Reshaping a nanobody against a homeodomain-only protein-like target

The surface this nanobody covers is mostly helical, with a hydrophobic patch of methionine, leucine and isoleucine, neighbouring serines, and charged residues around them, including adjacent arginines where a helix gives way to a loop. It belongs to homeodomain-only protein-like isoform X6 from Elasmobranchii, the sharks and rays. All structures and binding effects here are computed, not measured.

Target sequence: MEATALEPGAMHRGTAGNCDPLATLKADQIQLLEDNFARRRQPDASSLMLISAECGLTEEATALWFKQRNAKWRQSEGFPPESTSVKD

Starting nanobody: QVQLQESGGGLVQAGGSLRLSCAASGSSLSSYVVGWYRQAPGKEREFVAGITRRGYTVYADSVKGRFTISRDNDTVYLQMNSLKPEDTAVYYCAADRYTISSDEDDNAYWGQGTQVTVSS

The two are predicted to dock like this:
Amino acid sequence: MEATALEPGAMHRGTAGNCDPLATLKADQIQLLEDNFARRRQPDASSLMLISAECGLTEEATALWFKQRNAKWRQSEGFPPESTSVKD
Amino acid sequence: QVQLQESGGGLVQAGGSLRLSCAASGSSLSSYVVGWYRQAPGKEREFVAGITRRGYTVYADSVKGRFTISRDNDTVYLQMNSLKPEDTAVYYCAADRYTISSDEDDNAYWGQGTQVTVSS
Repeated sequence: MEATALEPGAMHRGTAGNCDPLATLKADQIQLLEDNFARRRQPDASSLMLISAECGLTEEATALWFKQRNAKWRQSEGFPPESTSVKD
Repeated sequence: QVQLQESGGGLVQAGGSLRLSCAASGSSLSSYVVGWYRQAPGKEREFVAGITRRGYTVYADSVKGRFTISRDNDTVYLQMNSLKPEDTAVYYCAADRYTISSDEDDNAYWGQGTQVTVSS
């Protein structure tokens, strides 16, 4: 069930690495982002503007980081066997 | 614990200027992200401007070019120029170690607010 093969779309994204600011985050940027995630997993618009300014990232890159980090957090809580299972 | 106090509000004619100040009692603001939110009657609180611990500044589009946020170790200032009637609101200072938010439960500290009224 857990696929290890990459889809063609994922390969396309991998070859466009110059446009991925999240691929080259420094340790202090990561620490600041993780500290904010621990405080509030979904920052609002003003929070994102300020986090972005402190990290030296665009607001779009910062929002993407939080989206991806939330997905990782959800996965660490346990991957349900059925995401749409009906109770009963 | 730390208490924030805003000052500098008041009544001013359109086109005028005001300078708001935010200070913490018994502490400095140098290790905090600080900023300003405003709330007009019947509207949601909105972000105005913020300044990071390292001094980077961020502005809402509606005030960009007219307002300037700055800080020294103890005090954060909001210089408001070219004021318009739509700037009329209660202005709140907020502070937090990492970032600030419009959600009052998320910030370590809020001020009580200062009224700014811009008449036409």

Numbering runs sequentially along each chain and follows no antibody scheme. In the starting model, binder V33, F47, V58 and I100 gather around target L50, and binder Y37 hydrogen-bonds to target S46. The CDR2 loop meets target A53 and E54, while CDR3 makes polar contacts with target R39, R40, D44 and S47. Each variant is built on the best design so far, called the template, and compared with it.

We begin with R53Y, Y59W and D96A; relative to the template, predicted binding deteriorates sharply. Binder R53 only grazes target L32 and E54, and binder Y59 grazes target M49, whereas binder D96 forms a salt bridge with target R39. The variant cannot be placed reliably on the target. Losing the bridge is a plausible cause, but the substitutions are not separated.

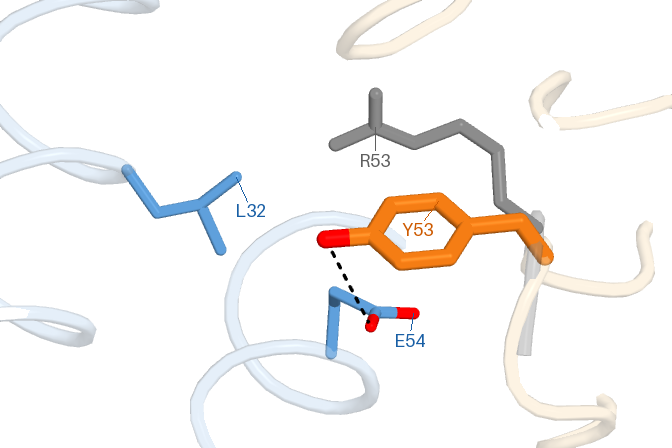
R53Y beside target L32 and E54, with the old side chain gray, the new one orange and target residues blue. The close-ups each come from a single predicted structure, whose polar contacts are dashed; a bond that most other predictions lack is treated as absent in the text.

As far as modelled binding goes, G50K with D106M is strongly detrimental. Methionine cannot keep the salt bridge between binder D106 and target R40, and lysine brings bulk and charge to a glycine site beside hydrophobic target L50. Either might explain why no dependable complex emerges.

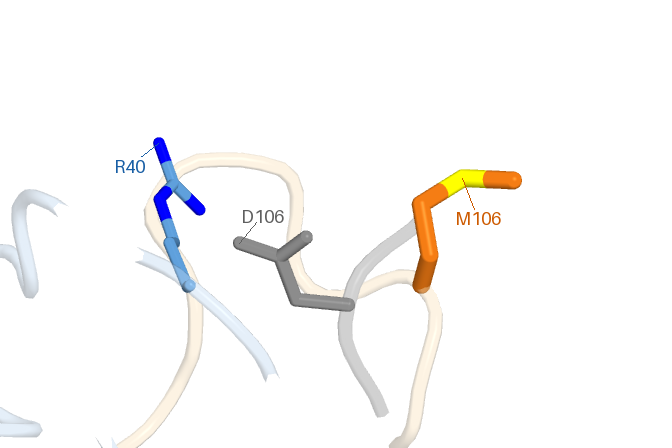
D106M near target R40, with the variant laid onto the template's pose.

Think of I51T, T52D and V58A together as a large downgrade to predicted binding. Binder I51 only brushes target L50, but binder T52 hydrogen-bonds to target E54, and binder V58 rests against target M49 and L50. The new arrangement is uncertain: aspartate may repel the glutamate, and alanine may cover too little of the patch.

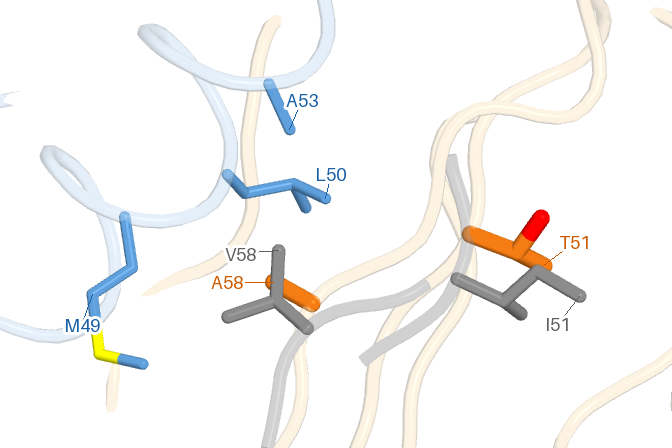
V58A and I51T with target M49, L50 and A53.

Computed binding after I100Y and A108K is far worse than that of the template. Binder I100 lies against target L50, its backbone hydrogen-bonded to target S47, while binder A108 skims target R39. The variant has no clear placement. Tyrosine could be too bulky here, or lysine could be unwelcome beside the arginine.

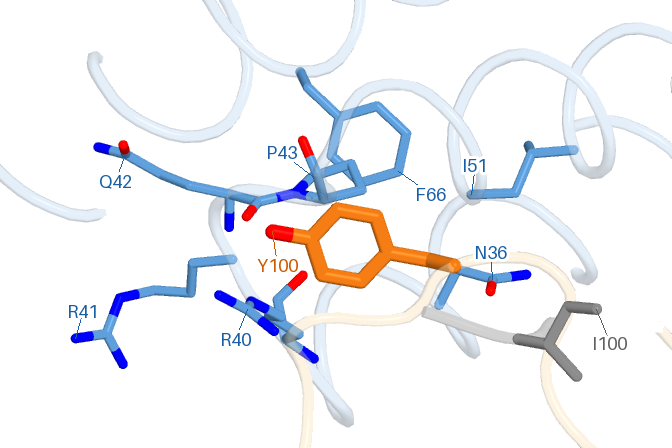
I100Y laid onto the template's pose, among target residues including N36, R40, I51 and F66.

In our computational screen, Y98K is predicted to weaken binding. The tyrosine, in CDR3, leans on target D35. Lysine might seem a natural partner for that aspartate, but the model gives no trustworthy geometry, so the contacts leave the loss unexplained.

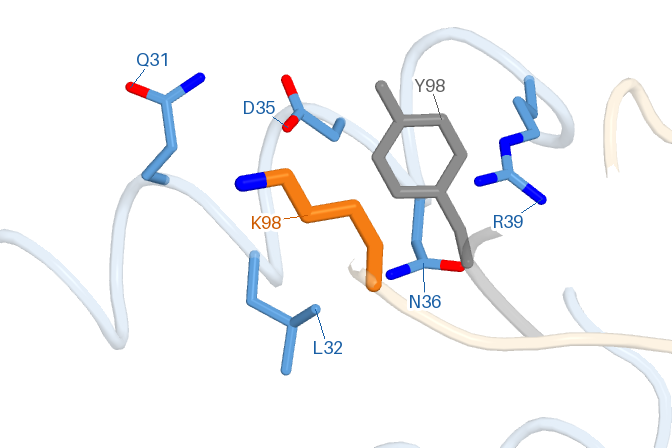
Y98K with target Q31, L32, D35, N36 and R39.

Once R54E and S101A are introduced, the modelled interaction weakens greatly. Binder R54 forms a salt bridge with target E54, so the reversal would set acid against acid. Alanine also lacks the hydroxyl that links binder S101 to target R40 and D44. Both changes could contribute, and the binding mode is unresolved.

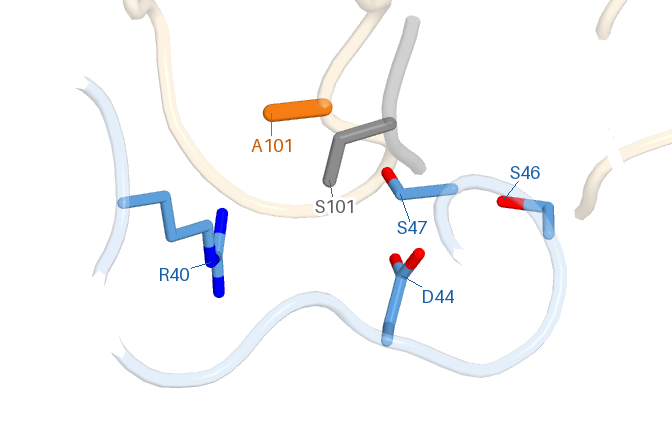
S101A with target R40, D44, S46 and S47.

Next comes Y59Q; relative to the template, predicted binding is essentially unchanged. Tyrosine and glutamine alike make only glancing contact with target M49, suggesting that this CDR2 side chain contributes little. The template keeps its tyrosine.

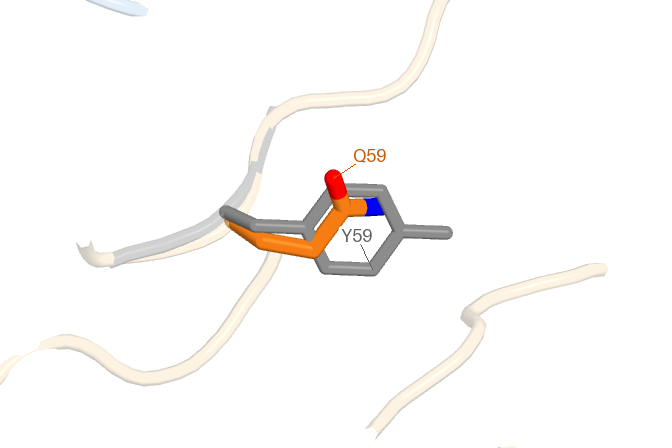
Y59Q with the old binder laid onto the new pose and no target residue close enough to draw.

For computed binding, G50S with S101D is highly detrimental. Serine adds a polar group where binder G50 borders target L50. Binder S101 hydrogen-bonds to both target R40 and D44, and an aspartate might attract the former while repelling the latter. Without a credible complex, both explanations remain tentative.

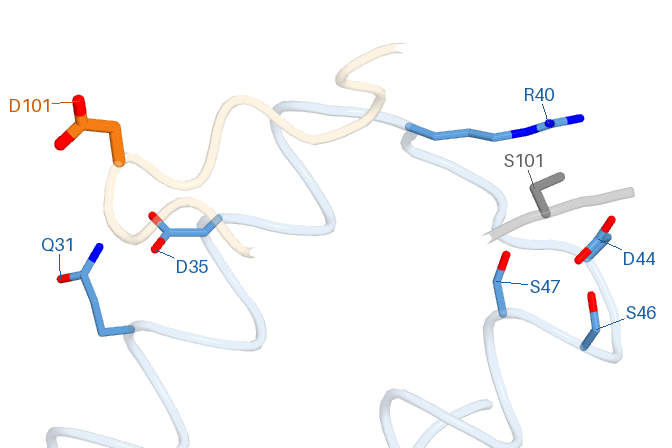
S101D laid onto the template's pose, near target residues including R40, D44, S46 and S47.

Consider Y56S with T99W a major downgrade to expected binding. Binder Y56 rests on target A53, while binder T99 fits against target S47 and I51 and hydrogen-bonds to the backbone of that serine. No convincing fit is found for the variant. Tryptophan may overfill the threonine's space, though the lost tyrosine contact could also matter.

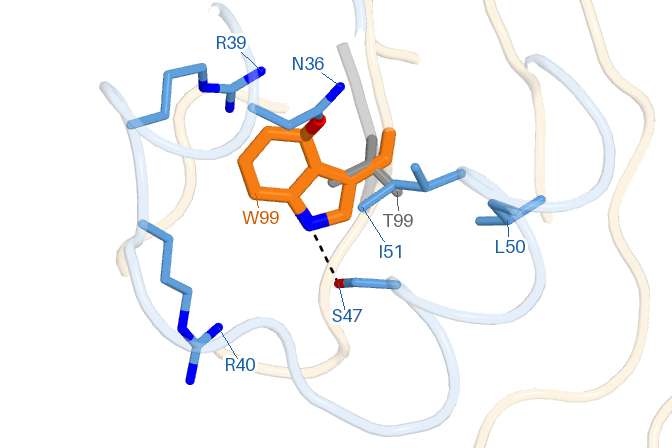
T99W with target N36, R39, R40, S47, L50 and I51.

Predicted binding after Y56R is better than that of the template. The arginine only brushes target A53, where tyrosine packs more closely. Elsewhere, binder Y98 gains contact with target R39, binder D103 loses its salt bridge to target R40, and the backbone of binder D106 loses its hydrogen bond to target R39. These shifts do not readily explain the gain, although positive charge may suit nearby target E54. Y56R joins the template.

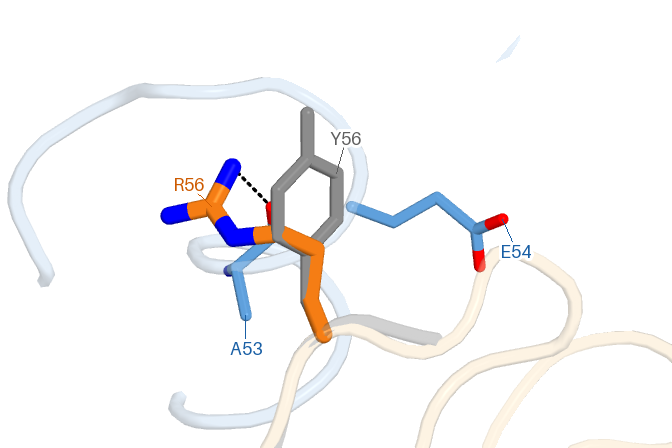
Y56R with target A53 and E54.

Our screen predicts that D96N weakens binding severely. Asparagine is about the size of aspartate but uncharged, and the salt bridge to target R39 dwindles to a marginal contact. Because this substitution comes alone, it is good evidence that the negative charge at binder position 96 matters.

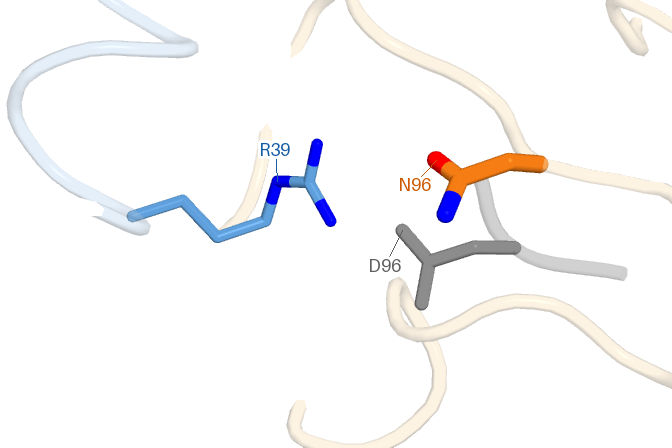
D96N with target R39.

With T52H introduced, the computed interaction becomes much weaker. In this template, binder T52 nestles against target A53 and E54. The larger histidine ring may not fit there, although the variant's position is too uncertain to show a clash.

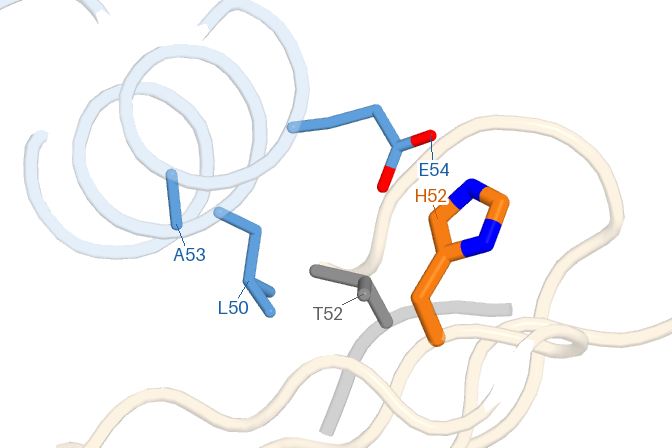
T52H with target L50, A53 and E54.

Now take D96Y; against the template, predicted binding deteriorates. The salt bridge to target R39 disappears, and the tyrosine just reaches target L50. Binder V33 trades target L50 for E54, binder T99 gains contact with target D35 and N36, and binder Y37 loses its hold on target S46. This rearrangement suggests that the bridge helps keep the whole interface in register.

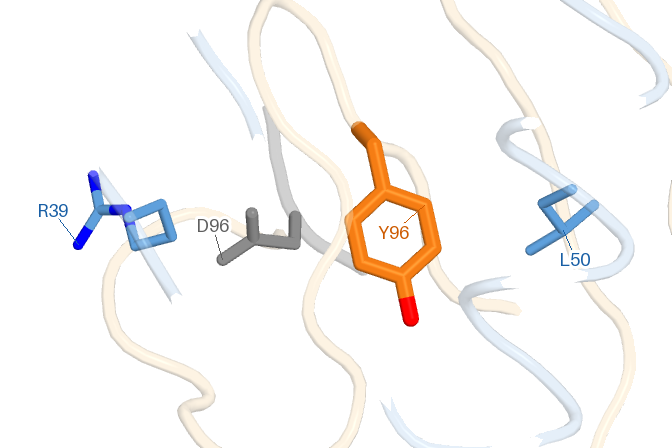
D96Y with target R39 and L50.

As far as expected binding goes, T99L is very detrimental. Leucine is larger than threonine and has no hydroxyl to offer the backbone of target S47, and the model settles on no reliable complex. Together with the earlier tryptophan variant, this suggests a site suited to a small hydrogen-bonding side chain.

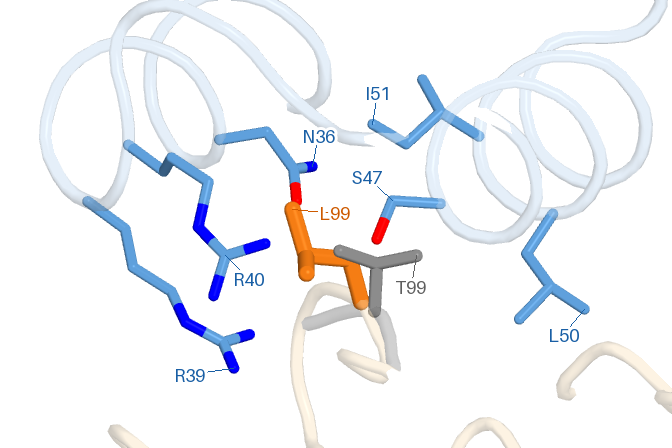
T99L with target N36, R39, R40, S47, L50 and I51.

Think of G50N, S101G and S102G as a steep downgrade to modelled binding. Both binder serines hydrogen-bond to target D44. Glycines remove their hydroxyls and may loosen CDR3, while asparagine may crowd target L50. The variant's placement is unclear, and no single substitution can be blamed.

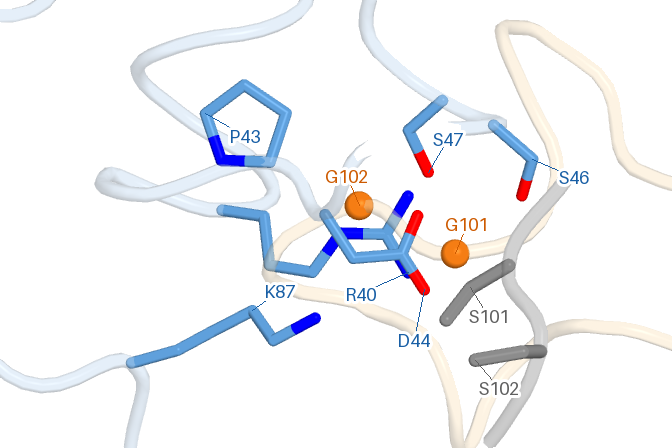
S101G and S102G laid onto the template's pose, near target residues including R40, D44 and S47.

Computed binding after D106Y and N107V surpasses that of the template. Binder position 106 gives up its salt bridge to target R40 but still lies against that residue, and its backbone hydrogen bond moves from target R40 to R39. Binder V107 lightly touches target R39, where asparagine has no steady contact. An aromatic ring can pair well with arginine, which may help, but either substitution could be responsible. Both join Y56R in the template.

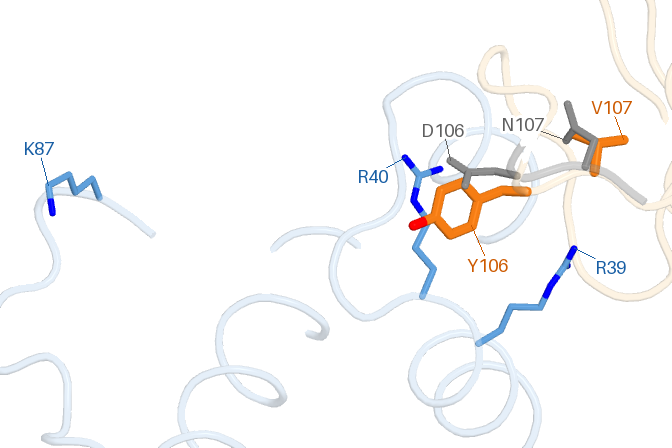
D106Y and N107V with target R39, R40 and K87.

In the screen, D96E, S101H and D103Q are predicted to weaken binding greatly. Glutamate keeps the charge that pairs with target R39 but lengthens the side chain, and histidine puts a ring where serine links target R40 and D44. Binder D103 only skirts those same residues. No firm arrangement emerges, perhaps because these polar contacts need short side chains.

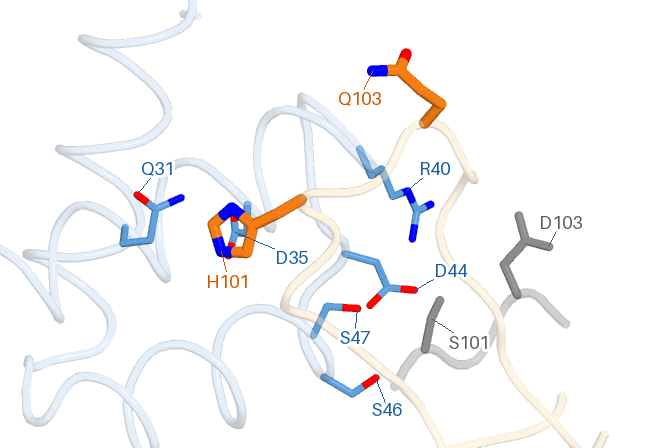
S101H and D103Q laid onto the template's pose, near target residues including R40, D44 and S47.

Once Y98K, I100L and S102A are introduced, the predicted interaction strengthens. Binder K98 lies against target D35 and R39 as the tyrosine does, despite the arginine's like charge. Binder L100 keeps contact with target L50 and a backbone hydrogen bond to target S47, though the backbone-to-backbone bond goes. Binder A102 loses the hydroxyl's bond to target D44 but retains the backbone's. The contacts do not explain the gain. Since Y98K alone scores as a loss on the starting design, its companions or the altered template probably matter. All three are kept.

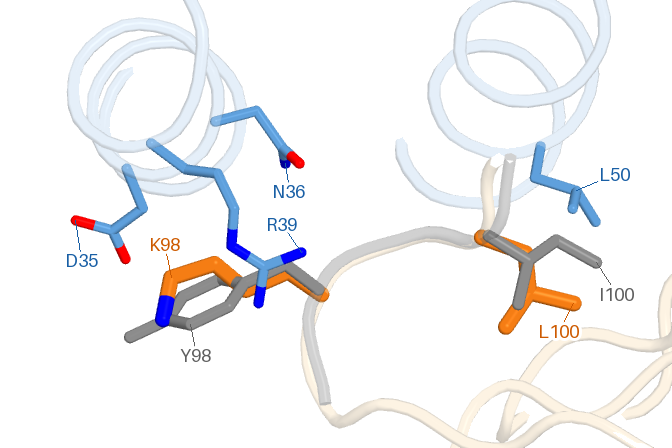
I100L and Y98K with target D35, N36, R39 and L50.

The best design overall carries Y56R, Y98K, I100L, S102A, D106Y and N107V. It is predicted to bind far better than the start, with moderate confidence in its interface. In this model, binder R56 hydrogen-bonds to the backbone of target A53 and E54, and binder R53 supplies the salt bridge to target E54.

Final nanobody: QVQLQESGGGLVQAGGSLRLSCAASGSSLSSYVVGWYRQAPGKEREFVAGITRRGRTVYADSVKGRFTISRDNDTVYLQMNSLKPEDTAVYYCAADRKTLSADEDYVAYWGQGTQVTVSS

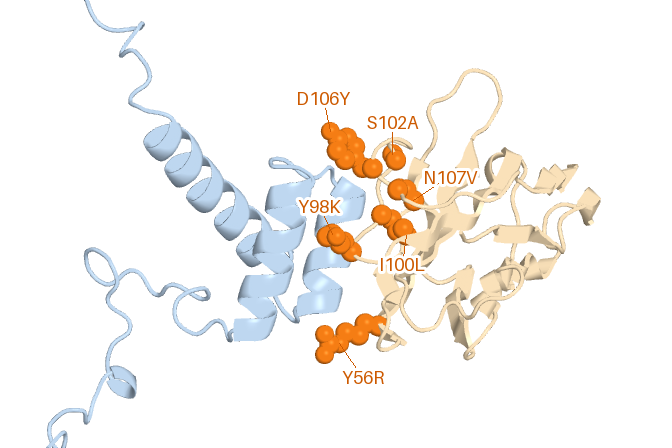
The whole final complex, with the target pale blue, the binder pale orange and side chains that differ from the start as orange spheres.

Against this target, the predictions favor a binder that covers target M49 and L50 with hydrophobic side chains, here V33, F47, V58 and L100, while binder Y37 holds target S46. Single substitutions argue for aspartate at binder position 96 to pair with target R39, threonine at 99 to reach the backbone of target S47, a compact residue at 52, and arginine at 56 beside target A53 and E54. Combined substitutions suggest, less firmly, keeping binder G50 and S101, retaining positive charge near target E54, and placing tyrosine at binder position 106 against target R39 and R40. Binder positions 100 and 102 accept modest changes that preserve backbone bonding to target S47 and D44. The predictions disfavor neutralizing binder D96, enlarging T52 or T99, and, more tentatively, placing acids beside target D44 or E54.